# Fitting a minibinder to a glutaredoxin domain

We began with a helical minibinder of 76 residues, set against a glutaredoxin domain-containing protein from Planctomycetota.

The target: MITHKIKVFCTPFCPKCNQLLAYLNKKKVDYTSYDIDKDDNARKEVVRIIGSDDIESLDKLPIVVVGDKVVYGFDKKEIDKYLR

The starting design: SSEEDDDEFIDLQSEIDDDPEIKEILESIEDLSLDDFFEFIKKKYGKYDRKLIKKVAEDNYFWELRKIRLKRRKKQ

Every structure and binding outcome here was computed, and none was measured at the bench.

Two binder helices met the target. Helix 1 lay along the target's N18, Q19, A22 and Y23, with acidic side chains reaching its K26 and K28. Helix 4 crossed the target's F13, C14, P15 and L58, with basic side chains reaching its D37, D54 and D59. A script chose the substitutions, building each candidate on the running best, initially the starting design.

## Along the two contact helices

The first candidate was K55L+D59I+L70K. The binder's K55 had grazed target N18, its D59 had touched target F13 and hydrogen-bonded to N18, and its L70 had rested on target E56 and L58. In predicted binding, the advantage went to the running best by a wide margin. The variant could not be placed reliably. Losing a hydrogen bond while putting charge at a nonpolar contact may have been responsible.

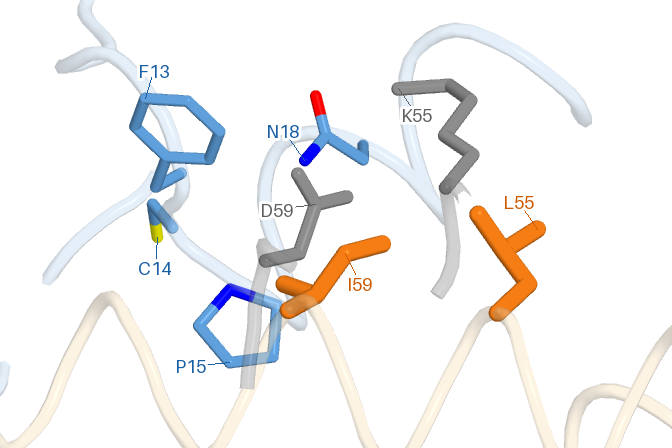
D59I and K55L near target F13, P15 and N18, with old side chains gray, new ones orange and target residues blue. Dashes in these pictures mark polar contacts in a single prediction; the description keeps to bonds found in a majority of the models.

Next came E3H+I10Q+D59N. E3 had formed a salt bridge with target K28, while I10 had lain against target A22 and Y23, with a backbone hydrogen bond to Q19. Affinity was estimated to be far lower than that of the running best. No dependable pose emerged. Polar glutamine was perhaps a poor replacement for isoleucine between two helices.

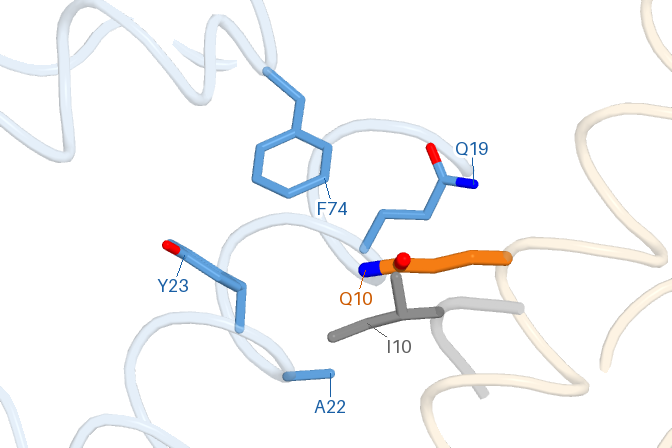
I10Q beside target Q19, A22 and Y23.

In D7Q+D59N+F62R+W63F, the old D7 had paired with target K26, the binder's D59 and F62 had touched target F13, and W63 had covered target F13, C14, P15 and L58. The predicted call was enhanced binding, and all four substitutions were carried forward. Q7 now hydrogen-bonded to target K26. N59 and R62 stayed on target F13, although the hydrogen bond to N18 was gone, and F63 kept the tryptophan's partners. The smaller ring may have fitted more comfortably, but no substitution could be credited alone.

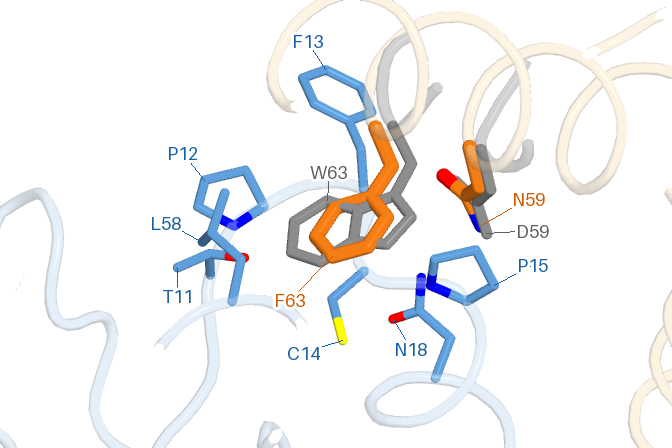
W63F and D59N among target F13, C14, P15, N18 and L58.

## The charged edges and the target's Q19 helix

Then we had E3D+D17K+K67R+K74H. E3, K67 and K74 had formed salt bridges with target K28, D59 and D54, respectively, and D17 had brushed target Q19. The computed verdict was a greatly impaired binder. D3 and R67 kept their bridges, but K17 and H74 found no lasting partner. Histidine, shorter than lysine and mostly uncharged, probably served the acidic edge less well.

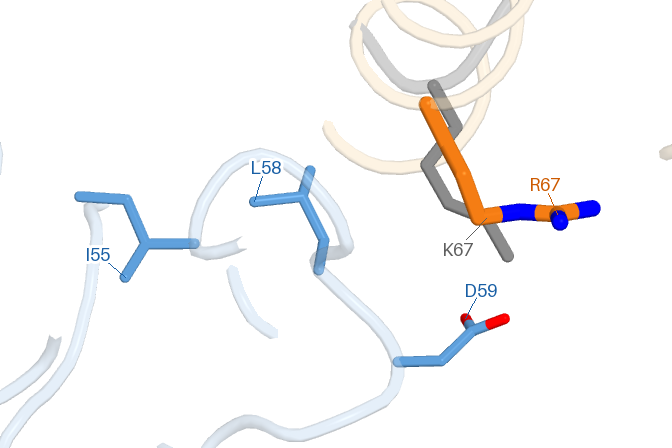
K67R near target I55, L58 and D59.

With E3D+D6L+F9V+N59D, the residues replaced had met target K28, A22, the N18–Q19 pair and F13, in that order. The prediction strongly favored the running best. D3 switched to target K26, L6 touched target A22 and Y23, and the binder's D59 regained its hydrogen bond to target N18. But V9 scarcely reached target Q19, and Q7 and I10 lost their hydrogen bonds. Removing the large ring at position 9 may have unseated helix 1.

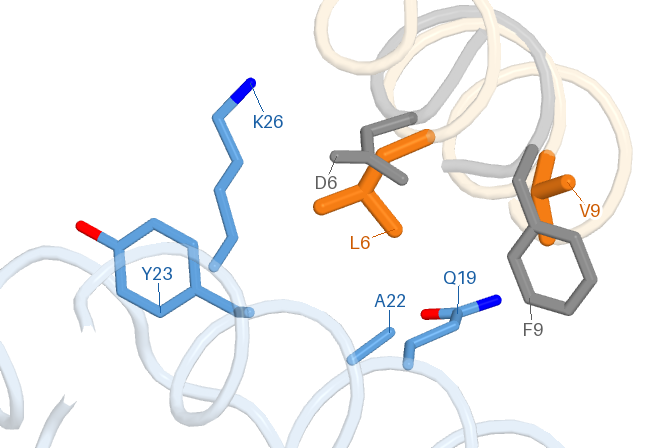
D6L and F9V near target Q19, A22 and Y23, with the old binder laid onto the new pose.

## Around the target's F13 and L58

In E24K+E58K+F63W, E24 had sat outside the interface, E58 had leaned on target F13, and F63 had spanned the patch from target F13 to L58. Estimated affinity was lower than that of the running best. Neither new lysine held a target contact. W63 kept target F13, C14 and P15 but missed L58, and K67 lost its bridge to target D59. Tryptophan had reached that leucine in the starting design, so its fit probably depended on its neighbors.

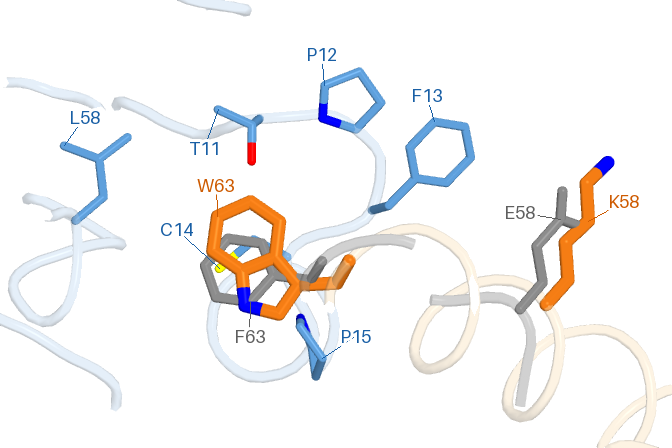
F63W and E58K around target F13, C14, P15 and L58.

We turned to E3Y+E58Q+R66K+L70P. E3 and E58 had met target K28 and F13. R66 had bridged to target D37 and touched L58, and L70 had covered target I55 and L58. The prediction called for sharply reduced binding, and gave no trustworthy pose. Proline, which lacks the backbone hydrogen a helix relies on, was a plausible culprit.

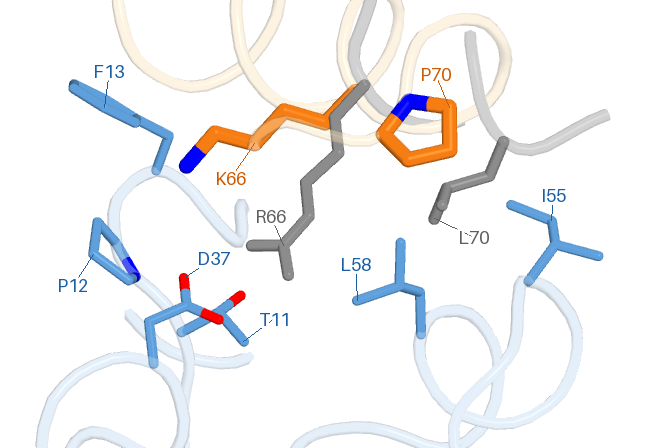
R66K and L70P near target D37, I55 and L58, overlaid on the earlier pose.

F63S+L70W+K74R changed the central ring, the leucine on target I55 and L58, and the lysine paired with target D54. The modelled verdict was a much weaker binder. Its position on the target was uncertain. Small, polar serine probably could not replace the ring's nonpolar surface, and tryptophan may have crowded position 70.

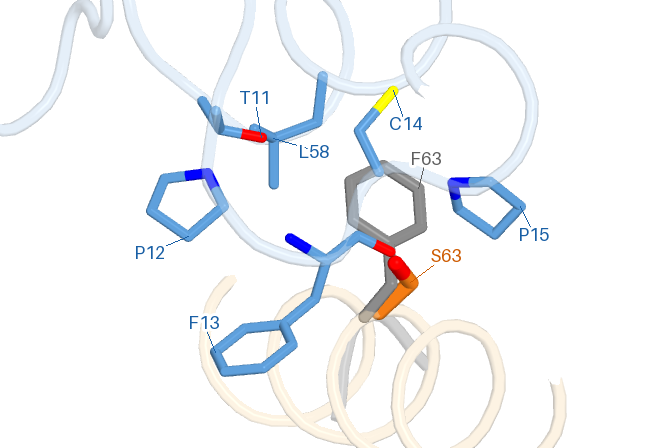
F63S near target F13, P15 and L58, overlaid on the earlier pose.

For F9I+N59L+R62Y+K71I, recall that F9 had rested on target N18 and Q19, and N59 and R62 on target F13. K71 had only skimmed target I55. The running best held a large advantage in predicted binding. With no reliable pose, the contacts could not explain why, though making these positions more hydrophobic was evidently not enough.

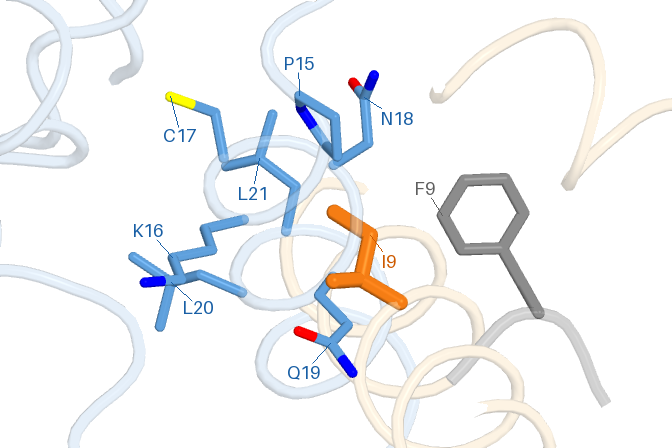
F9I near target P15, N18 and Q19, overlaid on the earlier pose.

N59I+N60I+R62L+F63Y altered a cluster facing target F13 and P15, with N60 resting on the proline. Affinity was estimated to fall far below that of the running best. Again, no clear placement emerged. Two adjacent isoleucines, branched close to the backbone, may have strained the helix, and tyrosine's hydroxyl may have suited the nonpolar patch poorly.

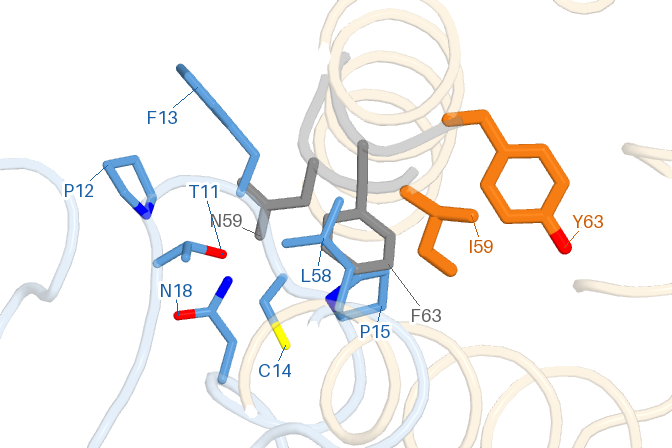
F63Y and N59I near target F13, P15, N18 and L58, overlaid on the earlier pose.

## From the target's A22 across to D37

The next candidate was D6L+I41V+K71R. D6 had touched target A22, I41 had sat in helix 3 without a steady target contact, and K71 had grazed target I55. The predicted call was stronger binding, and all three substitutions joined the running best. L6 reached target A22, N25 and K26, while V41 and R71 gained no contacts. Leucine probably suited the alanine's methyl group and the lysine's hydrocarbon stem. Still, it was never tested alone, and it had not rescued the earlier candidate containing F9V.

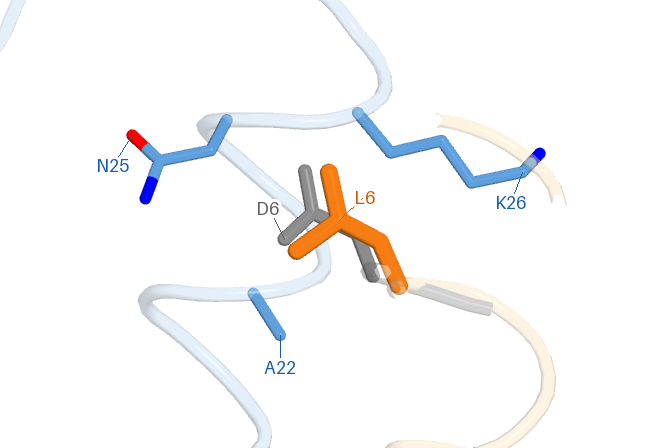
D6L beside target A22, N25 and K26.

L6E+N59D+R66L replaced that leucine, the asparagine on target F13, and the arginine on target D37 and L58. The computed verdict was a severely impaired binder. No convincing pose was found. Leucine could not form arginine's salt bridge, and glutamate put charge back at position 6, so either might have contributed.

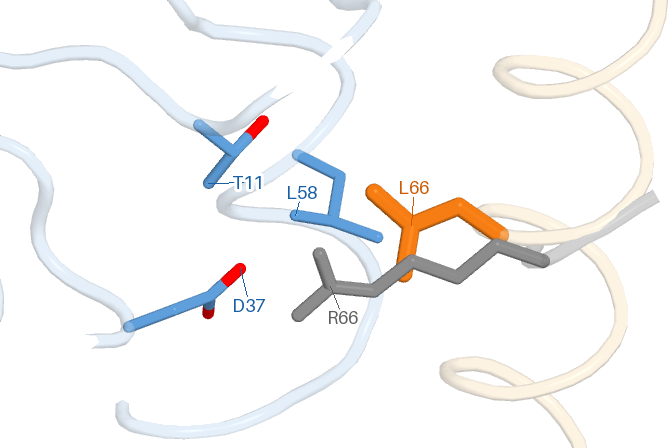
R66L near target T11, D37 and L58, overlaid on the earlier pose.

In Q13M+F63W+R71V+K74M, Q13 had touched target P15 and Q19, and F63 had occupied the central patch. R71 and K74 had brushed target I55, with K74 now only grazing target D54. Predicted binding favored the running best by far. The binder shifted: W63 added target T11 and L61, V71 and M74 both reached target L58, and R73 bridged to target D37. Meanwhile, M13 kept only target P15, E3 lost its bridge, and L6 left target A22 and N25. Helix 4 seemed to gain contacts at the expense of helix 1.

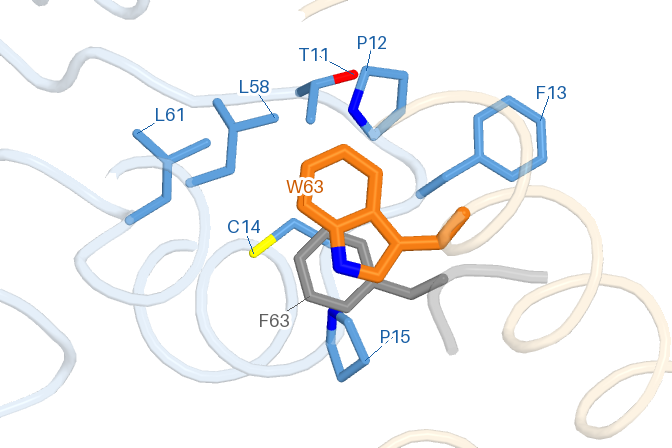
F63W among target T11, F13, P15, L58 and L61.

D18E+I25L+R62F+F63Y combined two positions lacking steady target contacts with two that had touched target F13. Its estimated affinity was much lower than that of the running best. E18 and L25 remained off the interface and F62 stayed on target F13, but Y63 lost target L58. Farther away, E3 lost its bridge and L6 traded target N25 and K26 for Y23. The added hydroxyl may have nudged the whole binder, though its effect was not isolated.

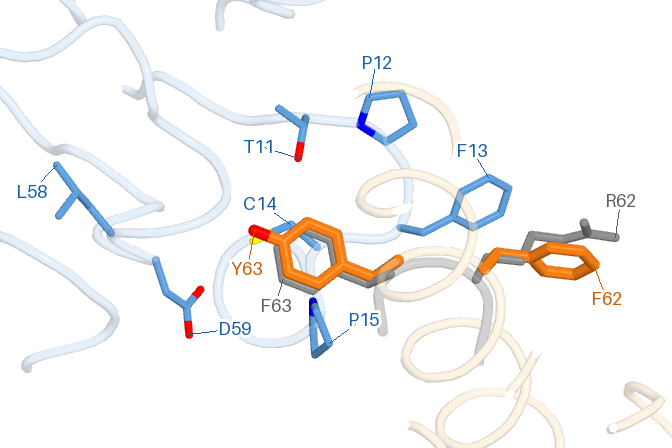
F63Y and R62F near target F13, C14, P15 and L58.

## The flanks of the central patch

We then looked at E3D+R50E+K55A. Only E3, paired with target K28, had held a steady contact. The predicted call was greatly reduced binding. D3 merely grazed target K26, and E50 and A55 had no lasting partners. Q7 also lost target K26, and L6 lost target N25. Aspartate's shorter reach may have mattered, but it had kept the bridge in an earlier candidate, so the loss of positive charge on helix 4 was also suspect.

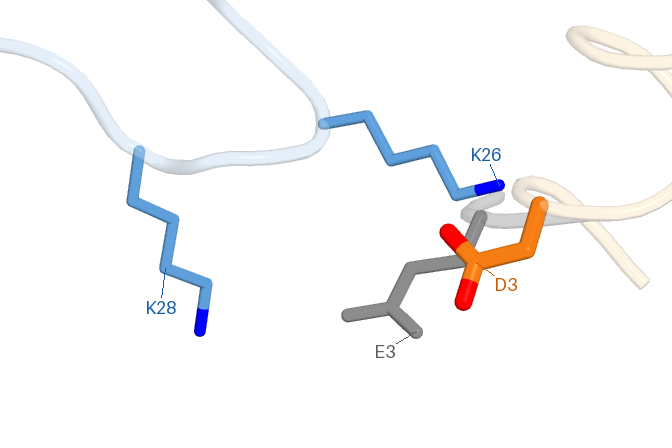
E3D beside target K26 and K28.

L6Y+E58F+R66Y+R71A put aromatic rings at positions that had met target A22, F13 and D37, respectively, and trimmed the arginine near target I55. The modelled verdict was a far poorer binder. It had no well-defined pose. The rings may have been too bulky, and tyrosine could not supply arginine's charge.

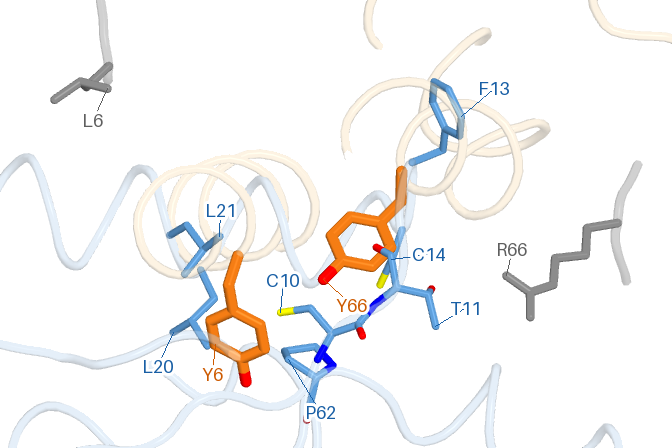
L6Y and R66Y with target T11, F13, C14 and L21, overlaid on the earlier pose.

E3Q+E58D+R66K changed the binder's partners for target K28, F13 and D37. In the prediction, the advantage lay heavily with the running best. No reliable pose was available to explain it. Glutamine removed a charge, aspartate shortened a side chain, and lysine lacked arginine's broad hydrogen-bonding tip, so small losses may have added up.

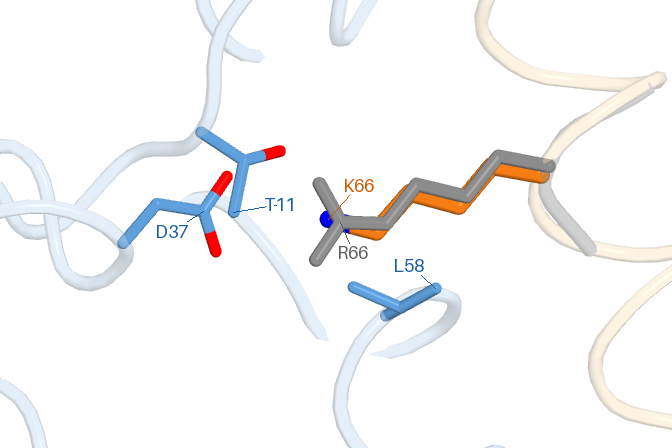
R66K near target T11, D37 and L58, overlaid on the earlier pose.

In I10V+D17N+N59L, I10 had nestled against target Q19, A22 and Y23, D17 had skimmed target Q19, and N59 had touched target F13. Affinity was estimated to be far below that of the running best. The variant's placement was uncertain. Valine may have underfilled the space between the helices, and position 59 may have preferred a polar side chain.

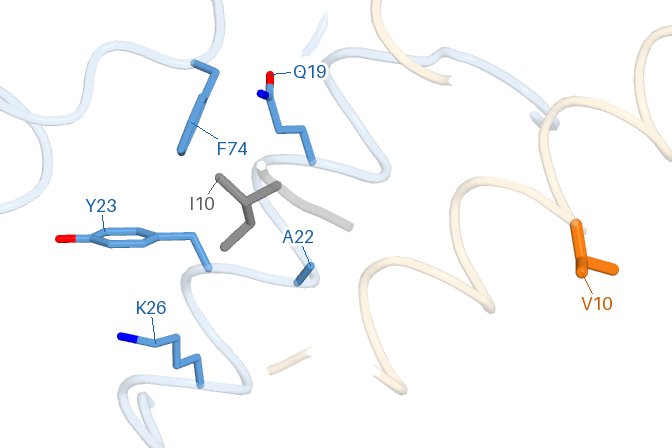
I10V near target Q19, A22 and Y23, overlaid on the earlier pose.

## The whole interface

The best design overall carried D7Q+D59N+F62R+W63F together with D6L+I41V+K71R. It was predicted to bind far better than the starting design, with a confidently modelled interface.

Its sequence: SSEEDLQEFIDLQSEIDDDPEIKEILESIEDLSLDDFFEFVKKKYGKYDRKLIKKVAENNYRFELRKIRLRRRKKQ

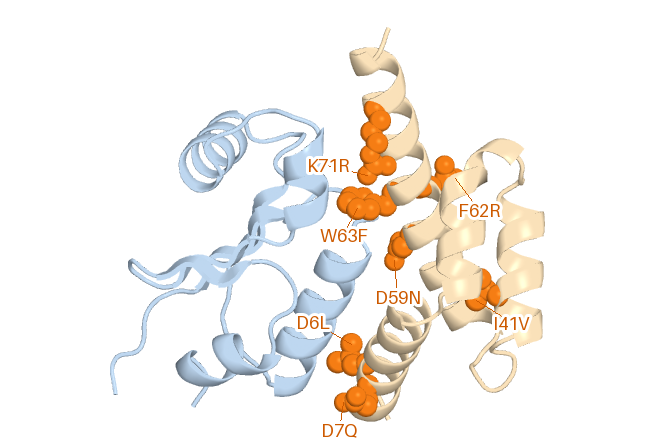
The final complex, with the target pale blue, the binder pale orange, and side chains that differ from the start as orange spheres.

So what did this target want? Substitutions always came in groups, so the preferences at single positions remained inferences.

On helix 4, the predictions favored phenylalanine at 63 against target F13, C14, P15 and L58, surrounded by the polar E58, N59, N60 and R62. They favored leucine at 70 on target I55 and L58, and the positive R66 and K67 opposite target D37 and D59.

On helix 1, they favored a nonpolar face of L6, F9 and I10 around target A22. Polar partners completed it: E3 for target K28, Q7 for target K26, and Q13 and S14 for target Q19.

The predictions argued against shrinking positions 9 or 10, making 59 hydrophobic, replacing E3, R66 or L70, or exchanging F63 for serine, tyrosine or tryptophan. Above all, they favored keeping both helices seated, since extra contacts on one did not make up for loosening the other.